# Mutating a helical minibinder against a Tn5 transposase dimerisation domain protein

Target sequence: MVAWNLLVIRYLGRNHEDVEASGWITPAQLAILRMKRPKIMKRKATAGRIMAAVASLGGHIKNNGPAGWQVLGRGWAHLLELEQGFLIAKQMMEEM

Starting binder sequence: SLEKKIDKLAEKRSKAYKKFMKILRKLVKKVRKDPSKKVKKKAKKKLEKKEKKLEKKTDKLDKKIDKALDKEDKEKAKKKAS

Backbone model:
């Protein structure tokens, strides 16, 4: 199984960067991006901004040129880790 | 300026999320230390209350940010047309 949402976000971010793309991530993922990268995510959640925020979580430095697949993958993995930590914490409190 | 206002609102939203995450981590620690039904119930009730407060605050901030962004777009459109 592949990370279809990341593939779509990368494609849209490179080719249609101004397209609103929050529908390709969960509300928790959007909130985490807004928490961790408030300046990038202060504006409309376009594919370009989501890709930039994800790349930044993976350690991307803008002056090194466009984000490659490795940095996007690391950023995406970090985003999923933060989301799972939140979801597991909620589940832990609901299990009685 | 309008950009500064948007920056301040986005930073407030980020801080609200960060504050909530600190509360969540504290509640997780309490449940791990004592996973009794009583402690879990108290933690769940507090988490639900804080989550609703966060949603209310972030919904208000989202609306303010959207309004400010819309105003910024209209101002840029006027300058571009002239």
């Amino acid at each position: 199984m592949v990370a279809w949402n990341l593939l779509v976000i990368r494609y849209l971010g490179r080719n249609h960067e101004d397209v609103e793309a929050s529908g390709w991530i969960t509300p928790a993922q959007l909130a985490i991006l807004r928490m961790k990268r408030p300046k990038i995510m202060k504006r409309k959640a376009t594919a370009g901004r989501i890709m930039a925020a994800v790349a930044s979580l993976g350690g991307h430095i803008k002056n090194n040129g466009p984000a490659g697949w490795q940095v996007l993958g690391r950023g995406w993995a970090h985003l999923l880790e933060l989301e799972q930590g939140f979801l597991i914490a909620k589940q832990m409190m609901e299990e009685m | 300026s309008l950009e500064k206002k948007i920056d301040k609102l986005a930073e407030k939203r980020s801080k609200a999320y960060k504050k909530f995450m600190k509360i969540l981590r504290k509640l997780v620690k309490k449940v791990r230390k004592d996973p009794s039904k009583k402690v879990k119930k108290k933690a769940k009730k507090k988490l639900e209350k804080k989550e609703k407060k966060l949603e209310k605050k972030t919904d208000k901030l989202d609306k303010k940010i959207d309004k400010a962004l819309d105003k910024e777009d209209k101002e840029k459109a006027k300058k571009k047309a002239s």

The target is a transposase Tn5 dimerisation domain-containing protein from *Lujinxingia vulgaris*, possibly just one domain of it. The site includes a helical stretch around Met35, a basic loop bearing Lys42, Arg43 and Lys44, and a largely hydrophobic helical face from Phe86 to Met93. The 82-residue binder lays two helices across it.

All structures and effects here come from computation, not experiment. Mutations are always in the binder, and each variant is compared with the parent sequence, the best design up to that point.

## 1. Y17T/E72D

Tyr17, in the first helix, packs against target Ala31 and Met35. Glu72, in the second, forms a salt bridge with target Arg43. Under Y17T/E72D, predicted affinity moves downward.

Asp72 keeps the bridge, but Thr17 reaches only Met35, and binder Phe20 leaves target Phe86. Losing the aromatic ring is the likelier cause.

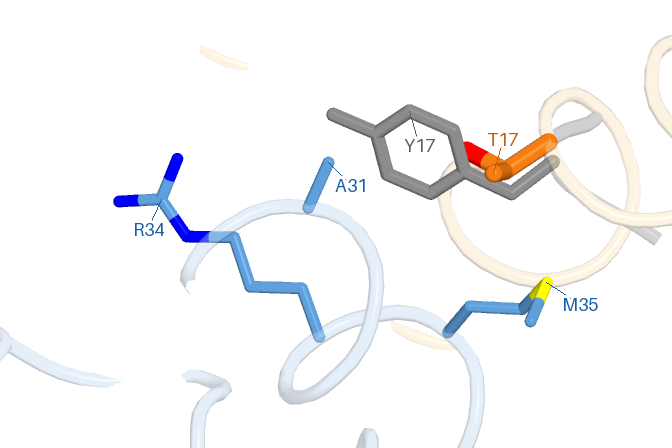
Y17T beside target Ala31, Arg34 and Met35, with the old side chain gray, the new one orange and target residues blue. Only one of the repeated predictions is pictured each time, with dashes for its possible hydrogen bonds; a bond that most other predictions lack is treated as absent in the text.

## 2. K40Q/L69I

Lys40 hydrogen-bonds to the backbone of target Glu95, while Leu69 rests on target Arg43. With K40Q/L69I, the binder is predicted to hold the target more loosely.

Ile69 still meets Arg43, and Gln40 trades the hydrogen bond for packing on target Met96. That trade may be costly, or β-branched isoleucine may suit the helix less well.

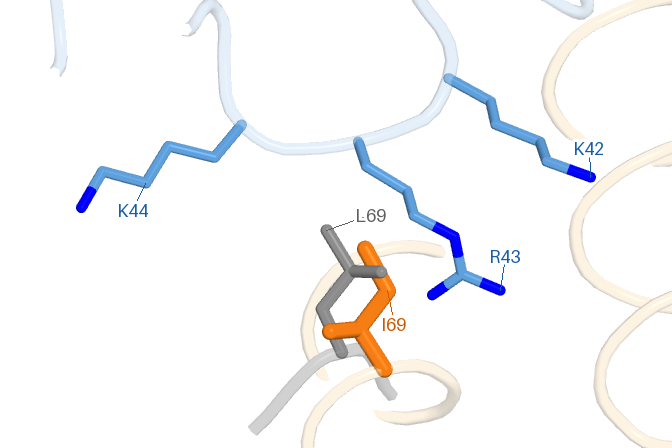
L69I beside target Lys42, Arg43 and Lys44.

## 3. K18W/F20N/L27A

Along the first helix, Lys18, Phe20 and Leu27 touch target Met35, Phe86 and Met93, respectively. Against the parent sequence, K18W/F20N/L27A likely loses by a wide margin on predicted binding.

No reliable bound arrangement emerges. Removing two hydrophobic side chains while adding a bulky one plausibly spoils the fit.

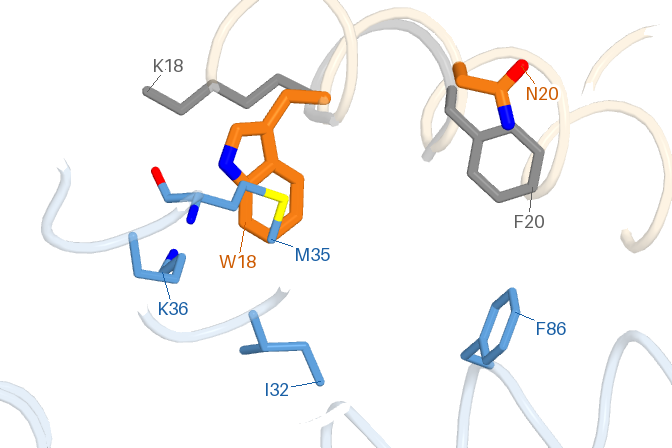
K18W and F20N, overlaid on the parent's pose, with target Ile32, Met35, Lys36 and Phe86.

## 4. K37R/L69E/K78A

Lys37 grazes target Met96, Leu69 lies on target Arg43, and Lys78 has no lasting contact. In the computation, K37R/L69E/K78A strengthens binding greatly, and it becomes the parent sequence.

Arg37 forms a salt bridge with target Glu95. Glu69 still packs on Arg43 and adds a hydrogen bond to the backbone of target Lys44, while Ala78 stays clear of the target. An acid should suit this basic loop, though no mutation can take sole credit.

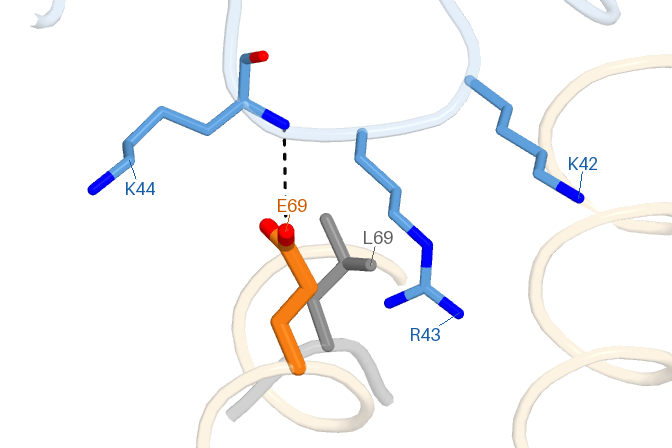
L69E beside target Lys42, Arg43 and Lys44.

## 5. Y17T/R25Y/K64Q

Tyr17 covers target Ala31 and Met35, whereas Arg25 and Lys64 have no regular partners. If you make Y17T/R25Y/K64Q, predicted binding goes down.

Tyr25 gains packing on target Ala89 and a hydrogen bond to the Phe86 backbone, and Gln64 touches nothing steadily. Thr17 again misses Ala31, and nearby packing rearranges. This second decline with Y17T suggests that the ring matters.

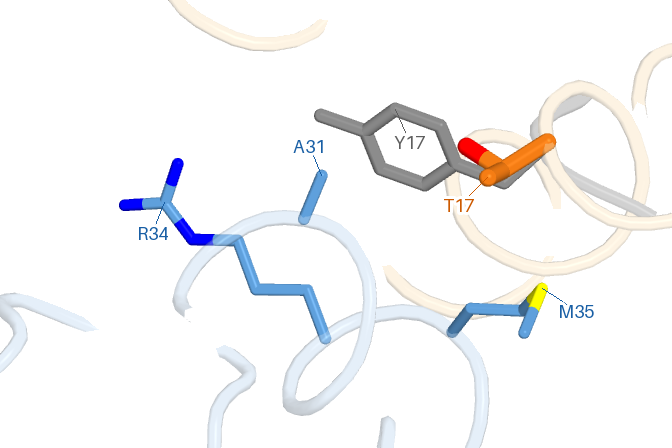
Y17T beside target Ala31, Arg34 and Met35.

## 6. A10F/K44L/E51I

Ala10 sits against target Lys42. The binder's Lys44 and Glu51 form salt bridges with target Glu94 and Lys90, respectively. The prediction for A10F/K44L/E51I is sharply reduced binding.

The complex cannot be modelled with confidence. Neither charge pair can survive these substitutions, and phenylalanine may not fit where alanine did.

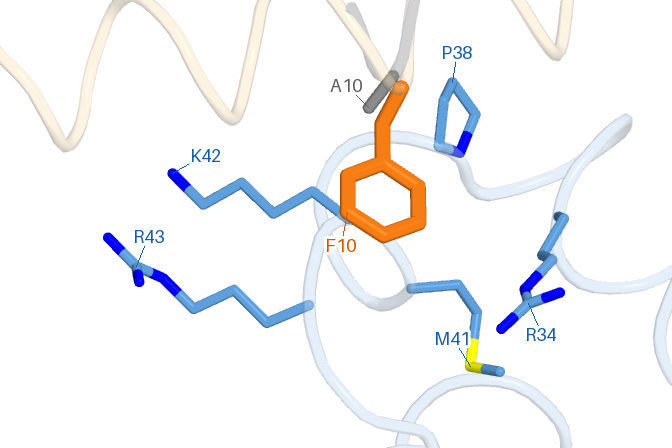
A10F, overlaid on the parent's pose, with target Arg34, Pro38, Met41, Lys42 and Arg43.

## 7. L47F/E55K

Leu47 packs on target Lys90 and Met93, and Glu55 makes no steady contact. Under L47F/E55K, computed affinity moves upward, so this variant becomes the parent sequence.

Phe47 keeps both partners, and Lys55 stays off the target. Binder Met21 gains target Phe86 as binder Phe20 loses it, binder Val31 and Lys40 reach target Met96, and the Arg37 bridge disappears. The ring may cover methionine and the lysine's aliphatic stem better, although a charge effect from Lys55 remains possible.

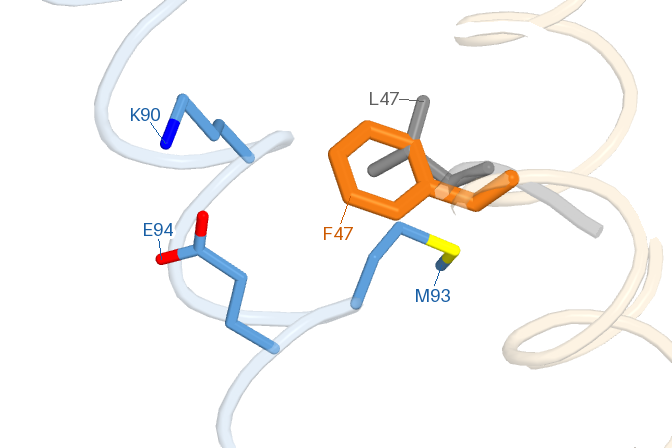
L47F beside target Lys90, Met93 and Glu94.

## 8. A10Y/F47D

Ala10 lies against target Lys42, and Phe47 against target Lys90 and Met93. With A10Y/F47D, the binder is expected to bind far more loosely.

No dependable pose is found. Aspartate is a poor partner for methionine, and a large ring at position 10 may again crowd the target's loop.

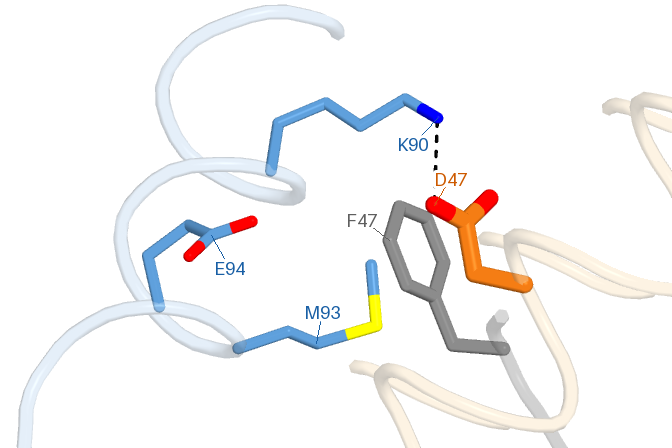
F47D beside target Lys90, Met93 and Glu94.

## 9. K18E/M21F/R25Y

Lys18 touches target Met35, Met21 spans target Met35 and Phe86, and Arg25 has no stable partner. Against the parent sequence, K18E/M21F/R25Y likely ties on predicted binding and is not kept.

Glu18 and Phe21 retain the old contacts, and Phe21 adds target Ile32. Tyr25 packs on target Gly85 and Ala89 and hydrogen-bonds to the Phe86 backbone. The contacts do not explain why these additions bring no gain.

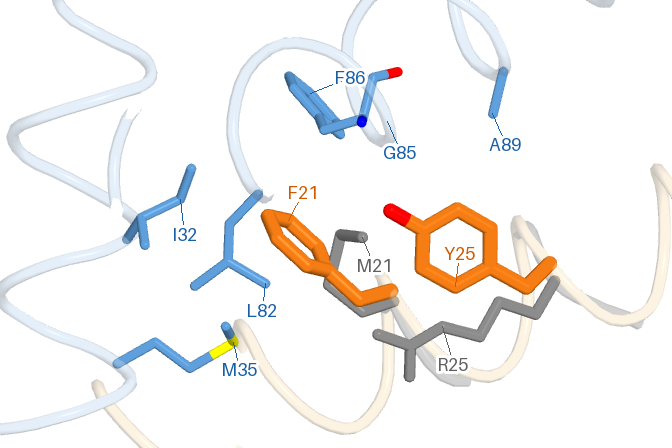
M21F and R25Y with target Ile32, Met35, Leu82, Gly85, Phe86 and Ala89.

## 10. R25Y/E72D

Arg25 makes no lasting contact, and Glu72 pairs with target Arg43. The computation has R25Y/E72D leaving binding about unchanged, so the parent sequence stays.

Tyr25 settles as in variant 9. Asp72 keeps the bridge and binder Asp73 joins it, though binder Lys76 also nears the like-charged Arg43. Either acid seems adequate at 72, which points again to Y17T in variant 1.

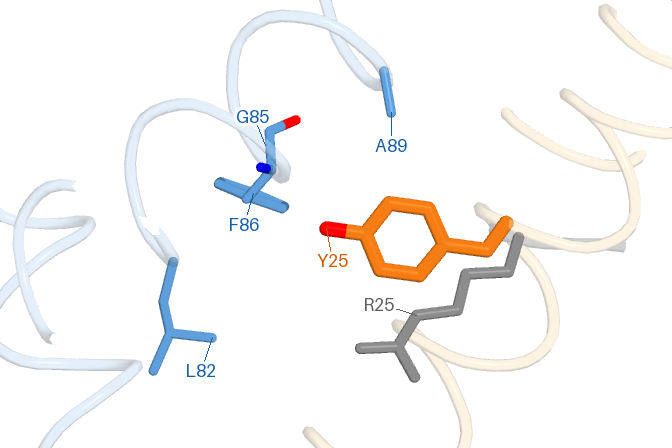
R25Y beside target Leu82, Gly85, Phe86 and Ala89.

## 11. E11L/E69P/E72Y

Glu11 brushes target Pro38, Glu69 engages target Arg43 and Lys44, and Glu72 bridges to Arg43. If you make E11L/E69P/E72Y, modelled binding drops steeply.

The binder has no trustworthy placement. Two acids facing the basic loop are gone, and proline, lacking a backbone NH, probably distorts the second helix.

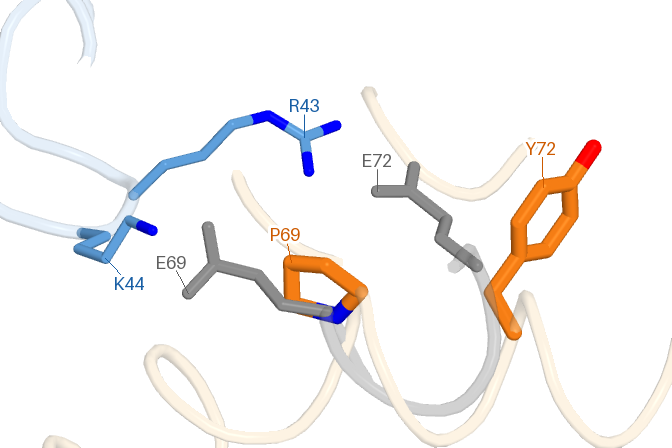
E69P and E72Y, overlaid on the parent's pose, with target Arg43 and Lys44.

## 12. R25Y/E69S

Arg25 has no steady partner. Glu69 packs on target Arg43 and Lys44 and hydrogen-bonds to the latter's backbone. For R25Y/E69S, the predicted verdict is little change, and the parent sequence is retained.

Tyr25 repeats its contacts, binder Phe20 regains target Phe86, and Ser69 only skims Arg43. The Glu69 hydrogen bond thus appears dispensable, unless the added packing offsets its loss.

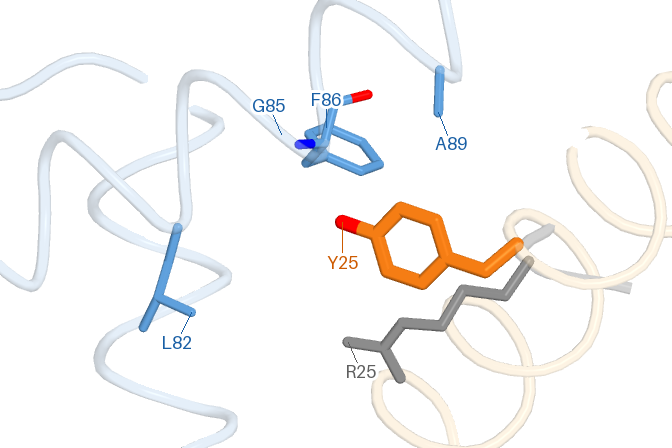
R25Y beside target Leu82, Gly85, Phe86 and Ala89.

## 13. F47L/D62S/E69S

Phe47 covers target Lys90 and Met93, Asp62 pairs with target Arg34, and Glu69 holds the target's basic loop. Under F47L/D62S/E69S, predicted affinity moves far downward.

No convincing complex forms in the model. Leu47 and Ser69 each appear in earlier, well-placed designs, so suspicion falls on losing the Asp62 bridge, or on accumulated losses.

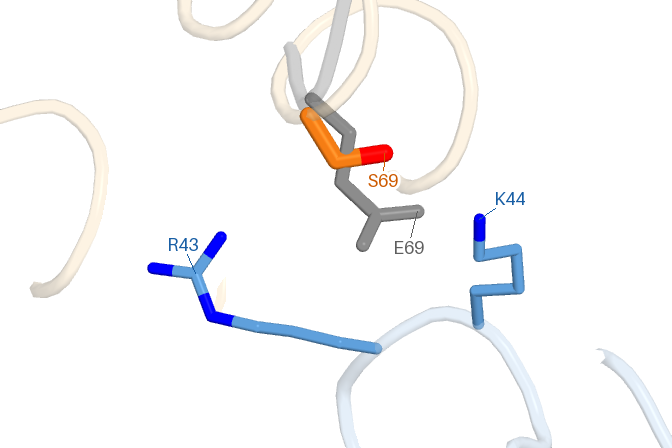
E69S, overlaid on the parent's pose, with target Arg43 and Lys44.

## 14. E11D/E69R

Glu11 scarcely reaches target Pro38, while Glu69 lies against target Arg43 and Lys44. With E11D/E69R, the binder is predicted to bind much more loosely.

Its position is uncertain. Arg69 would bring positive charge to an already positive loop, a likelier culprit than shortening the peripheral Glu11.

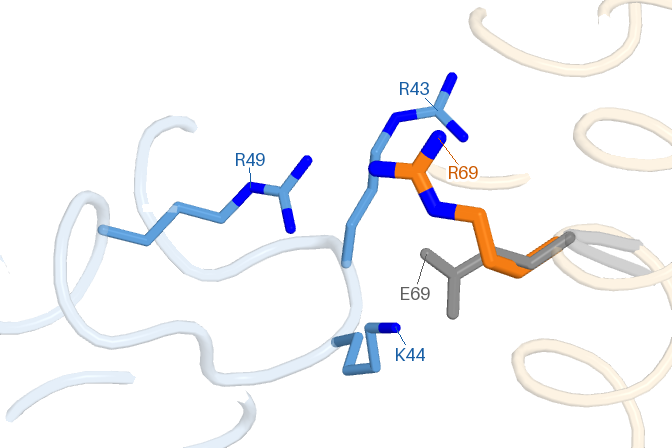
E69R, overlaid on the parent's pose, with target Arg43, Lys44 and Arg49.

## 15. E3Q/F47M/E72D

Glu3 bridges to target Lys42 and Arg43, Phe47 packs on target Lys90 and Met93, and Glu72 pairs with Arg43. Against the parent sequence, E3Q/F47M/E72D likely loses heavily on predicted binding.

The model settles on no reliable pose. Since Asp72 is tolerated in variant 10, neutralising Glu3 or removing the ring at 47 is more probably responsible.

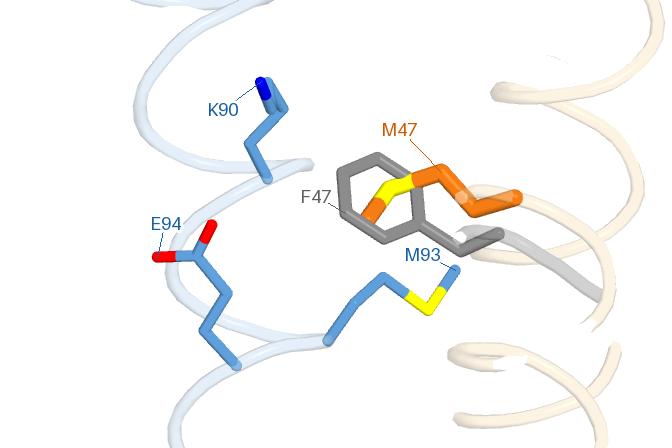
F47M beside target Lys90, Met93 and Glu94.

## 16. R13S/S14A/E69A

Arg13 hydrogen-bonds to the backbone of target Met41 and packs on target Arg34 despite their like charges. Ser14 hydrogen-bonds to the backbone of target Met35 and touches Met35 and Pro38. Glu69 bonds to the backbone of target Lys44. In the computation, R13S/S14A/E69A weakens binding severely.

The bound arrangement is unresolved. All three mutations remove groups that bond to the target's backbone, which may leave the binder poorly anchored.

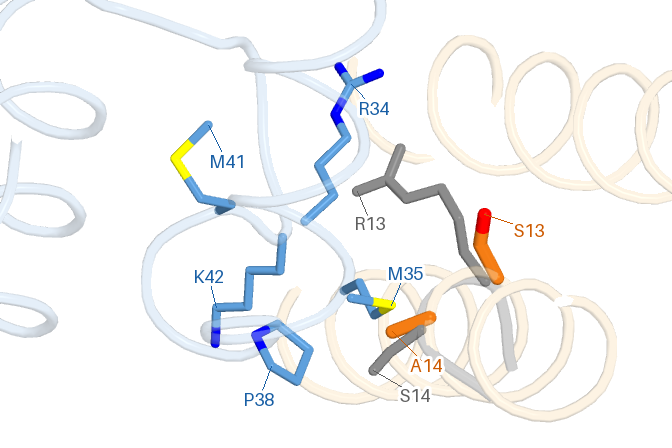
S14A and R13S, overlaid on the parent's pose, with target Arg34, Met35, Pro38, Met41 and Lys42.

## 17. S14A/L27I/V28I

Ser14 engages target Met35 and Pro38, Leu27 meets target Met93, and Val28 packs on target Ala89 and Met92. If you make S14A/L27I/V28I, expected binding goes down sharply.

Both isoleucines keep their predecessors' partners, but Ala14 touches only Pro38. The missing hydroxyl and its hydrogen bond to Met35 are the leading explanation, though the isoleucines could also fit less well.

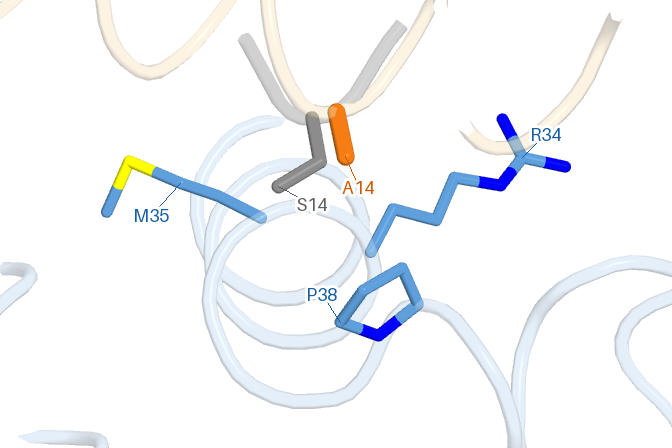
S14A beside target Arg34, Met35 and Pro38.

## What this target wants from a binder

The best design is variant 7, which carries K37R/L47F/E55K/L69E/K78A. It is predicted to bind far better than the starting sequence, with a confidently modelled interface.

Final binder sequence: SLEKKIDKLAEKRSKAYKKFMKILRKLVKKVRKDPSRKVKKKAKKKFEKKEKKLKKKTDKLDKKIDKAEDKEDKEKAAKKAS

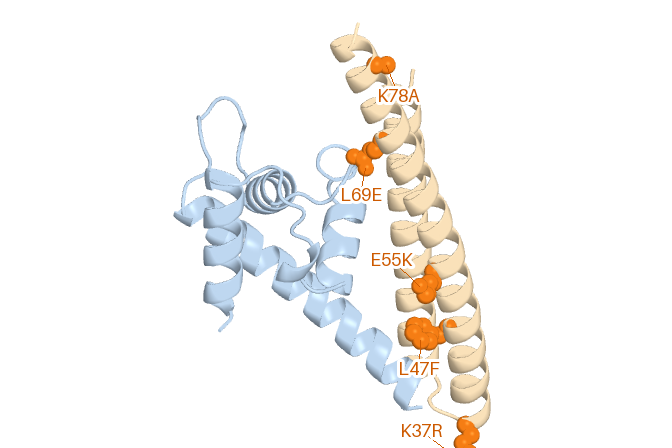
The final complex, with the target pale blue, the binder pale orange and side chains that differ from the start as orange spheres.

Because mutations come in groups, each preference is an inference. Around the target's basic loop, the predictions favor acids at binder positions 3 and 72, and glutamate at 69, where serine is also tolerated. They favor keeping binder Asp62 opposite target Arg34 and binder Glu51 opposite target Lys90.

Near target Met35, they favor a small residue at binder position 10, the backbone hydrogen bonds made by Arg13 and Ser14, and an aromatic ring at 17. Against the target's hydrophobic helical face, they favor nonpolar side chains at binder positions 21, 24, 27, 28 and 31, with phenylalanine at 47. Extra contacts from Tyr25 bring no evident benefit.

The predictions argue against large rings at 10, aspartate at 47, proline or positive charge at 69, and removing several salt bridges or backbone hydrogen bonds at once.